Scientist: The binder covers an acidic surface, interspersed with hydrophobic residues and histidines, on a zinc-dependent peptidase from Xanthomonadales.

The target sequence is: MFSLLRRLGDALRPRPEPISDERWQAVVTACALLQPLDAPQSQRLREFCARFLADKQFVALAGAELSAQRCLLIAAQACLPVLELDYDYLRGWYQVLVYPDEFHMRNEHHDEETGVVTDVEDSRIGEAWDYGPLVLSWADIEHDLADPHSGYNVIIHEIAHKLDMRCGAANGIPPLPPGLPRSEWKRTFQQAYEAHQAAVDAGEEALLDADAAESPDEFFAHAAEAWFSNPALVAAAMPAVAELLRRLFRPGRDPASA

The starting nanobody is: QVQLVESGGGLVQPGGSLRLSCAASGFALNVWDMNWVRQPPGKGLEWVSDINKDGDYTTYADSVEGRFTIIRDNDKKMVYLQMTSLKTEDTAVYYCARGNRYLISRLILDGKVYEGQGTQVTVSS

Predicted complex (target, then binder):
């Protein structure tokens, strides 16, 4: 019932405020991942960002600063993975929590006042989709913006988890469009995941962090962030995975420009 | 089988020093970032420090910076926490844990830092 009422409430919301040309250009200048987008893609992303800013509550914690520019930088990167899918993949959660750095993020959860807004004990609304807030460290975001092709992007990593969990259990399988067979995805990702586990067990250098060997959902999240950050490296290291990520996230794009 | 065995805890007076050890086995330590996490009495887990897989980048919680030093020796498969100027607030069970920032954040949130049994540090007069 609450999930249905929430959906009805979302459908009845006023249209979001448009983002000005000046604010949008500043975001595109600051975020290298947006620069390869063509004009239709850039306009569609801008519209998704306006909706994201209207739909999500941004909360600055532990003295973090959240300007309008910072919120828009977060929105643009969060919306990028769903640009060629559907904005509705970002529904089911409501808050973006931003800490100044990882140390505050890791340790402020022990503060009795920040015991997370998860203790609505009689409410189970959205918990099948609602994996809690998007929790981010601004220091990580800033590092990623300064080194955008490093293979890392904390926002996209966390969005990949949100996508993965939309079908229930986190298992490394996001919602797939009709042209992408689930069995092909499972086989390809399982093979790559097992190969990565073997490389980690052998102590060998690999494209993805050793943590991607912990579970299929971490493997997917690490692969997705690496693909957006530097798709050529993913294509070189894991060409079958890179092709599936292209088909999911950028189905009409040239593989070389992913 | 993955194992992390913490040792070197004990009873120490405020201002004292202690060196914790973490013996790693059953996995290739050289490709993992390593962490110390602690659990004070009656409280949740607190992240203390990390060191990257190459050993050339370390970070510390504000409460321990300048007093604690994380060290790794990949050849001996050991991670250490050198603690100085100990305070009563440092009393906790200390665990070493492997993982990057994403994994450690999840383990702390879930209350699950459990590849080892931990080592007790008690700082009291």
């Amino acid at each position: 019932m609450f999930s249905l009422l929430r959906r009805l409430g979302d459908a009845l919301r006023p249209r979001p405020e448009p983002i000005s040309d000046e604010r949008w250009q500043a975001v595109v200048t600051a975020c290298a991942l947006l620069q390869p987008l063509d004009a239709p893609q850039s306009q569609r992303l801008r519209e998704f960002c306006a909706r994201f800013l209207a739909d999500k509550q941004f909360v600055a914690l532990a003295g973090a600063e959240l300007s309008a520019q910072r919120c828009l930088l977060i929105a643009a990167q969060a919306c990028l993975p769903v640009l060629e899918l559907d904005y509705d993949y970002l529904r089911g959660w409501y808050q973006v929590l931003v800490y100044p750095d990882e140390f505050h993020m890791r340790n402020e959860h022990h503060d009795e006042e920040t015991g997370v807004v998860t203790d609505v004990e009689d409410s189970r609304i959205g918990e099948a989709w609602d994996y809690g807030p998007l929790v981010l460290s601004w220091a990580d975001i800033e590092h990623d913006l300064a080194d955008p092709h490093s293979g890392y992007n904390v926002i996209i990593h966390e969005i990949a988890h949100k996508l993965d969990m939309r079908c229930g259990a986190a298992n490394g399988i996001p919602p797939l469009p009709p042209g992408l067979p689930r069995s092909e995805w499972k086989r390809t990702f399982q093979q790559a995941y097992e190969a990565h586990q073997a490389a980690v067990d052998a102590g060998e250098e690999a494209l993805l962090d050793a943590d991607a060997a912990e579970s299929p959902d971490e493997f997917f999240a690490h692969a997705a962030e690496a693909w957006f950050s530097n798709p050529a490296l993913v294509a070189a290291a894991m060409p079958a995975v890179a092709e599936l990520l292209r088909r999911l996230f950028r189905p009409g794009r040239d593989p070389a420009s992913a | 089988q993955v194992q992390l065995v913490e040792s070197g805890g004990g009873l120490v007076q405020p201002g004292g020093s202690l060196r914790l050890s973490c013996a790693a086995s059953g996995f290739a330590l050289n490709v993992w970032d390593m962490n110390w996490v602690r659990q004070p009495p009656g409280k949740g887990l607190e992240w203390v420090s990390d060191i990257n897989k190459d050993g050339d980048y370390t970070t510390y919680a504000d409460s321990v910076e300048g007093r604690f030093t994380i060290i790794r020796d990949n050849d001996k498969k050991m991670v250490y926490l050198q603690m100085t100027s100990l305070k009563t607030e440092d009393t906790a069970v200390y665990y070493c844990a492997r993982g990057n920032r994403y994994l450690i954040s999840r383990l702390i949130l879930d209350g699950k830092v459990y590849e080892g049994q931990g080592t007790q540090v008690t700082v009291s007069s």

Colleague: Every structure and outcome here comes from computational prediction, not measurement. Numbering runs sequentially along each chain, without an antibody scheme. Each round mutates the incumbent, the best binder so far.

Scientist: Binder Ser105 grazes target Met105 and Arg106, while binder Asp110 has no lasting contact. Do p.Ser105Arg and p.Asp110Glu together make binding less effective?

Colleague: No, predicted binding improves, and both enter the incumbent. Arg105 rests against target Met105 and Val135, though binder Lys53 loses its salt bridge to target Glu205. Glu110 stays unengaged. Arginine's reach may help, but the mutations aren't separated.

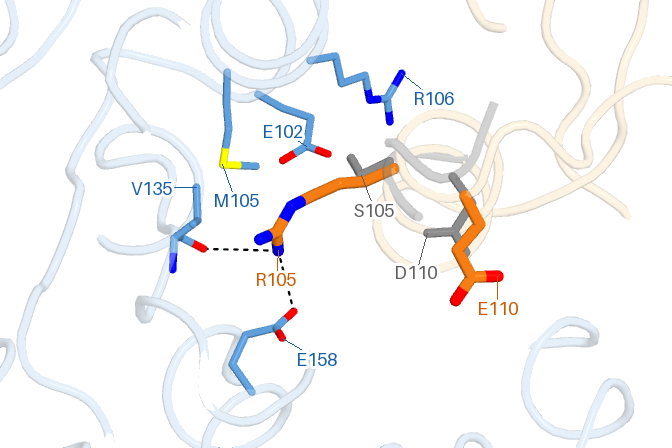
Mutations p.Ser105Arg and p.Asp110Glu, with old side chains gray, new ones orange, and target residues including Met105 and Val135 blue. In every panel, a dashed line is a polar contact in that particular model; the text follows the consensus of the predictions, so the two can differ.

Scientist: Binder Trp32 lies against target Val200, Ala210, Asp211 and Glu214. What does p.Trp32Val do to affinity?

Colleague: It sharply reduces predicted affinity, and no reliable pose emerges. Valine is probably too small to span that patch.

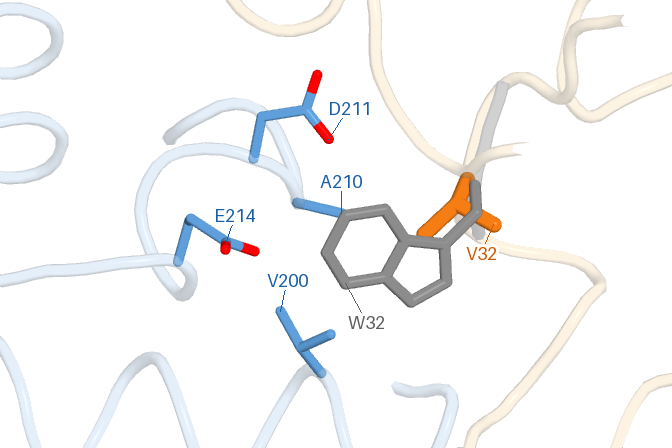
Mutation p.Trp32Val, with target Val200, Ala210, Asp211 and Glu214.

Scientist: Binder Tyr102 touches target Val154 and His157 and hydrogen-bonds to Glu225. Is p.Tyr102Trp positive, negative or null for affinity?

Colleague: Negative, by prediction. Tryptophan contacts those residues plus target Tyr152, but loses the hydrogen bond. Extra surface apparently cannot replace the hydroxyl.

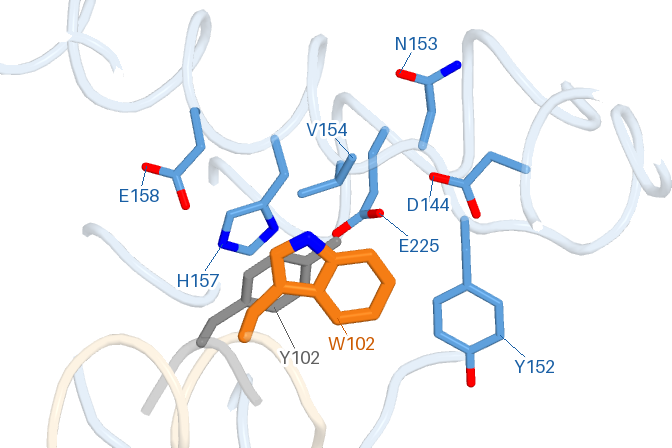
Mutation p.Tyr102Trp, with target Tyr152, Val154, His157 and Glu225.

Scientist: Binder Asn100 hydrogen-bonds to target Asp209, Asp211 and His222. Binder Arg101 touches target Glu102 and salt-bridges Asp140. Do p.Asn100Asp and p.Arg101Tyr weaken binding?

Colleague: Yes, greatly in the prediction, which cannot place the binder confidently. Adding negative charge while removing positive charge probably suits this acidic surface poorly, though neither mutation is isolated.

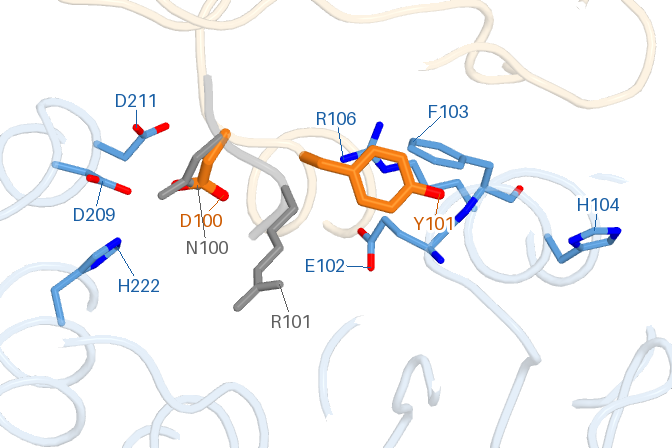
Mutations p.Asn100Asp and p.Arg101Tyr overlaid on the earlier pose, with target Glu102, Asp209, Asp211 and His222.

Scientist: Binder Val31 sits against target Gly203. How does p.Val31Thr affect affinity?

Colleague: Predicted affinity falls steeply. Threonine keeps that contact, but binder Trp32 leaves target Glu214, and binder Asn100 loses hydrogen bonds to target Asp209 and His222. Added polarity may unsettle the neighboring loops.

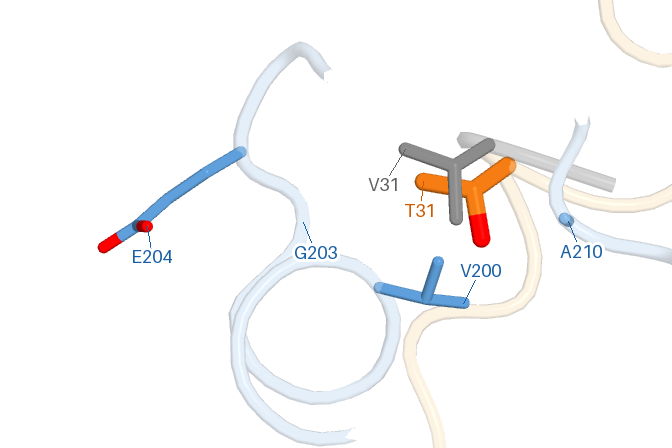
Mutation p.Val31Thr, with target Val200 and Gly203.

Scientist: Binder Ala28 brushes target Val200, Asp201 and Gly203. How would you rate p.Ala28Pro?

Colleague: Positive for predicted affinity, so it joins the incumbent. Proline settles against target Asp201 and Gly203, and its ring may steady the loop.

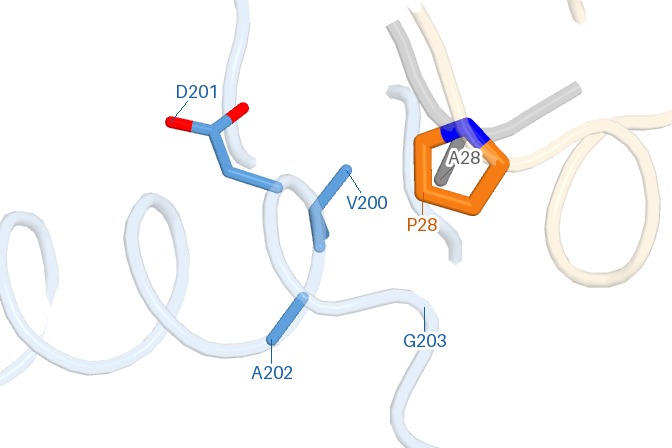
Mutation p.Ala28Pro, with target Asp201 and Gly203.

Scientist: Binder Gly99 skims target Asp211, and binder Leu103 contacts target Asp211 and Glu214. Do p.Gly99Phe and p.Leu103His make the binder less effective?

Colleague: Yes, modelled binding is far weaker. The pose moves, Phe99 finds no stable partner, and His103 only grazes target Asp211. Bulk replacing glycine may distort the loop, but either mutation could be responsible.

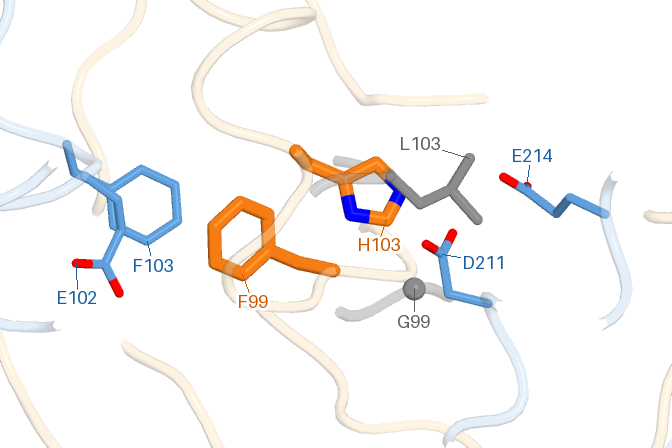
Mutations p.Gly99Phe and p.Leu103His, with target Asp211 and Glu214.

Scientist: Binder Arg105 leans on target Met105. What does p.Arg105Leu do to affinity?

Colleague: It greatly reduces computed affinity. Leucine still touches target Met105, which suggests that arginine's charge or length matters beyond that contact.

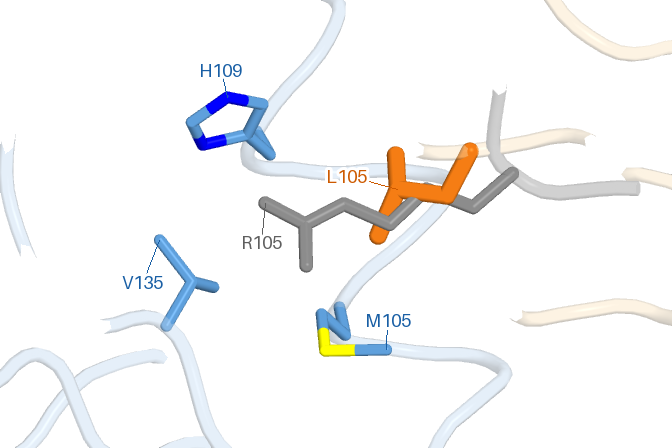
Mutation p.Arg105Leu, with target Met105, His109 and Val135.

Scientist: Binder Arg98 just reaches target Glu214, while binder Tyr102 engages target Val154, His157 and Glu225. How do p.Arg98Lys and p.Tyr102Trp rate together?

Colleague: Strongly negative for predicted affinity. Lys98 salt-bridges target Glu214, while Trp102 touches target Val154, His157 and Glu158 without bonding to Glu225. That loss may contribute again, and lysine's own effect is unclear.

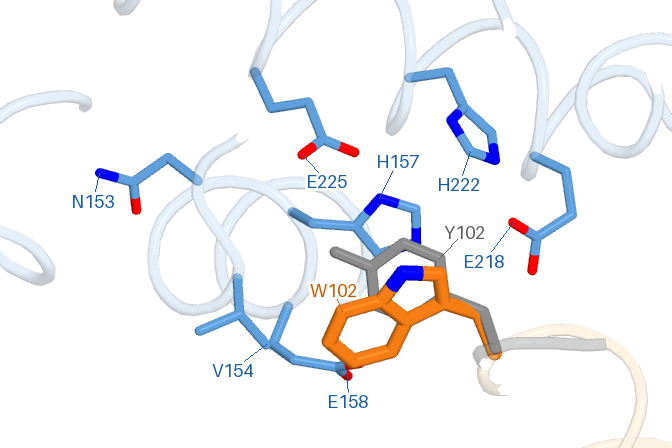
Mutation p.Tyr102Trp, with target Val154, His157, Glu158 and Glu225.

Scientist: Binder Gly99 lightly touches target Asp211, and binder Tyr102 hydrogen-bonds to target Glu225. Do p.Gly99Asn and p.Tyr102Phe impair binding?

Colleague: Yes, severely in the prediction, and the binder shifts. Asn99 hardly touches target Asp211, while Phe102 keeps target Val154 and His157 but loses Glu225. Losing either the hydroxyl or glycine's flexibility could explain it.

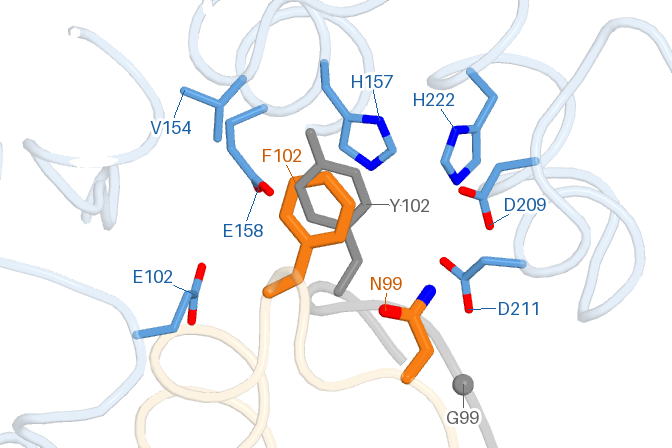
Mutations p.Gly99Asn and p.Tyr102Phe, with target Val154, His157 and Asp211.

Scientist: Binder Val31 meets target Gly203. Binder Asp50 salt-bridges target Arg106 but lies near the like-charged Glu102. What do p.Val31Leu and p.Asp50Trp do?

Colleague: They lower expected affinity drastically, leaving no trustworthy pose. Crowding or the removed salt bridge might be responsible, but there are no dependable contacts to tell us.

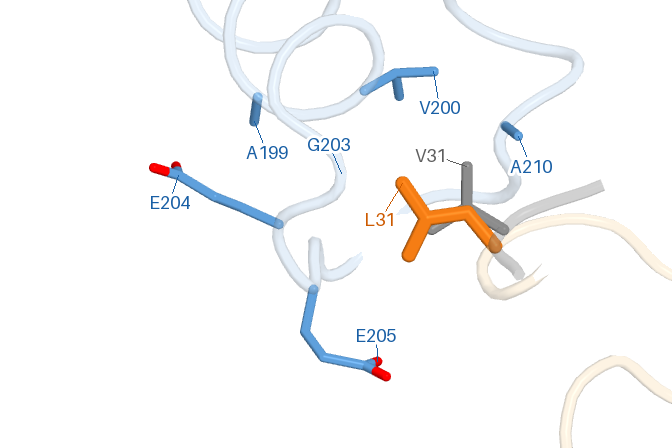
Mutation p.Val31Leu, with target Val200 and Gly203.

Scientist: Binder Tyr102 contacts target Val154, His157 and Glu225, and binder Leu103 contacts target Asp211 and Glu214. Are p.Tyr102Arg and p.Leu103Lys together positive, negative or null?

Colleague: Negative for modelled affinity. In a shifted pose, Arg102 salt-bridges target Glu225 and Lys103 salt-bridges target Glu214, but the contact with target His157 disappears. Losing the aromatic ring may outweigh the new charge pairs.

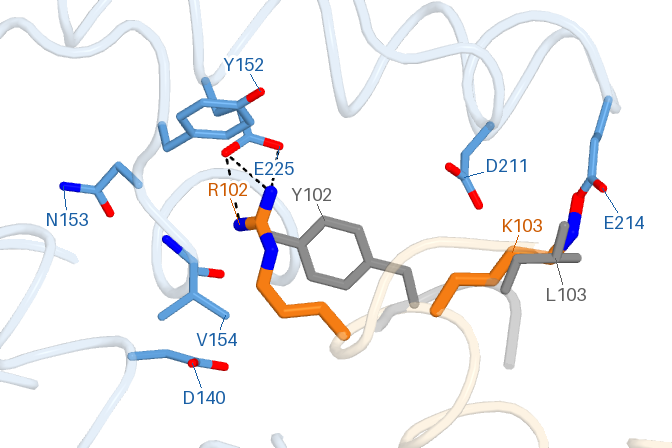
Mutations p.Tyr102Arg and p.Leu103Lys, with target Val154, Glu214 and Glu225.

Scientist: Binder Val31 still rests on target Gly203. Does p.Val31His weaken binding?

Colleague: Yes, predicted binding is much weaker. Histidine retains the contact, but the pose changes and binder Asn30 loses its hydrogen bond to that glycine's backbone. The spot seems to prefer a compact, nonpolar side chain.

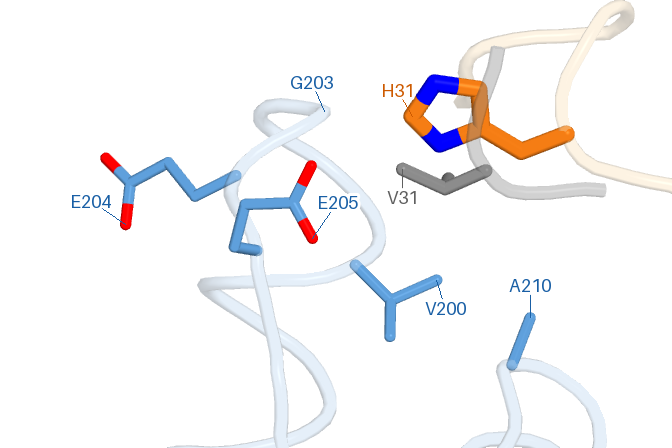
Mutation p.Val31His, with target Val200, Gly203 and Glu205.

Scientist: Binder Tyr102 spans target Val154, His157 and Glu225. What happens to affinity with p.Tyr102Ser?

Colleague: It is predicted to drop sharply. Serine hydrogen-bonds to target His157, but is probably too short to replace the ring's packing or reach target Glu225.

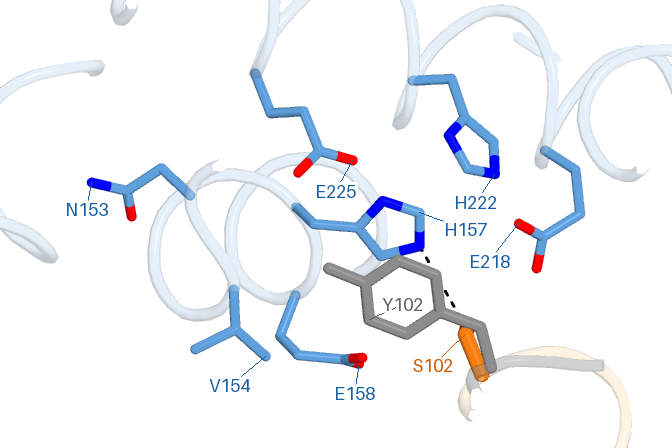
Mutation p.Tyr102Ser, with target Val154, His157 and Glu225.

Scientist: Binder Leu103 lies against target Asp211 and Glu214. How would you rate p.Leu103Lys alone?

Colleague: Positive for predicted affinity, and it enters the incumbent. The pose adjusts, Lys103 salt-bridges target Glu214, and binder Glu46 pairs with target Arg106. Positive charge plausibly suits this acidic spot, suggesting that p.Tyr102Arg caused the earlier pair's decline.

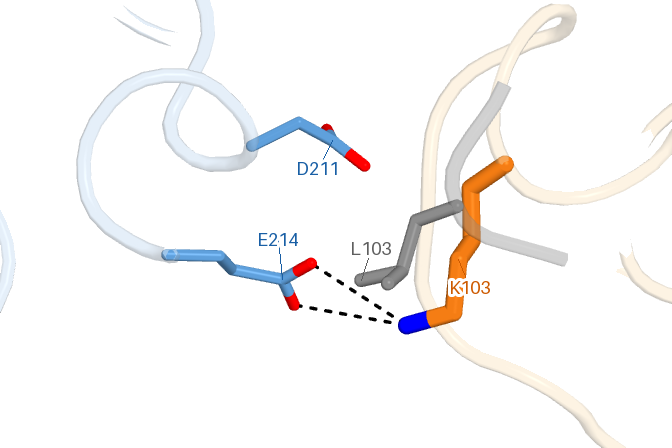
Mutation p.Leu103Lys, with target Asp211 and Glu214.

Scientist: Binder Arg98 now salt-bridges target Glu214, and binder Tyr102 contacts target Val154, His157, His222 and Glu225. Do p.Arg98His and p.Tyr102Arg make binding less effective?

Colleague: Yes, far less in the prediction. The binder repositions, and His98 scarcely reaches target Glu214. Arg102 bonds to target His157 and Glu225 but leaves His222. Both the lost salt bridge and the lost ring may matter.

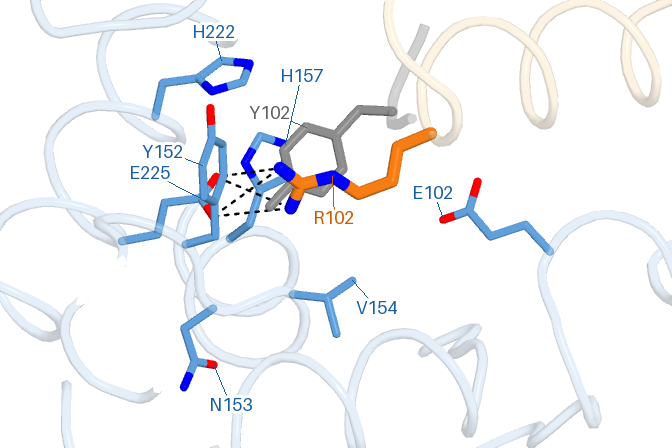
Mutation p.Tyr102Arg, with target Val154, His157, His222 and Glu225.

Scientist: Which design is best overall?

Colleague: The one carrying p.Ala28Pro, p.Leu103Lys, p.Ser105Arg and p.Asp110Glu. Its predicted binding is far better than the starting nanobody's, and its interface is modelled confidently.

Its sequence is: QVQLVESGGGLVQPGGSLRLSCAASGFPLNVWDMNWVRQPPGKGLEWVSDINKDGDYTTYADSVEGRFTIIRDNDKKMVYLQMTSLKTEDTAVYYCARGNRYKIRRLILEGKVYEGQGTQVTVSS

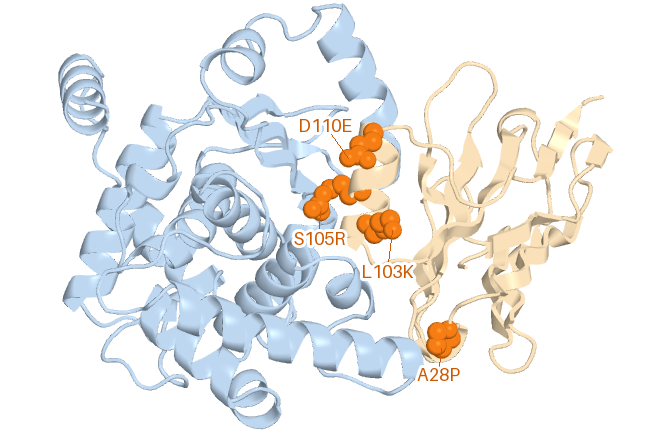
The final complex, with the target pale blue, the binder pale orange, and side chains differing from the start as orange spheres.

Scientist: So what does this target want from a binder?

Colleague: The predictions favor positive side chains facing its acidic residues. Binder Arg98 and Lys103 pair with target Glu214, binder Arg101 with target Asp140 and Asp144, and binder Arg105 with target Asp140 and Glu158. Among these charges, binder Tyr102 supplies a ring for packing and a hydroxyl for target Glu225, while binder Asn100 offers neutral hydrogen bonding. Around target Val200 and Gly203, the favored binder residues are rigid Pro28, compact nonpolar Val31 and broad aromatic Trp32.

On the binder, the predictions argue against shrinking Trp32, making Val31 polar or bulky, replacing Tyr102, or trading Arg105 for leucine. Enlarging Gly99 or making its loop more acidic also looks unfavorable, although that evidence comes only from paired mutations.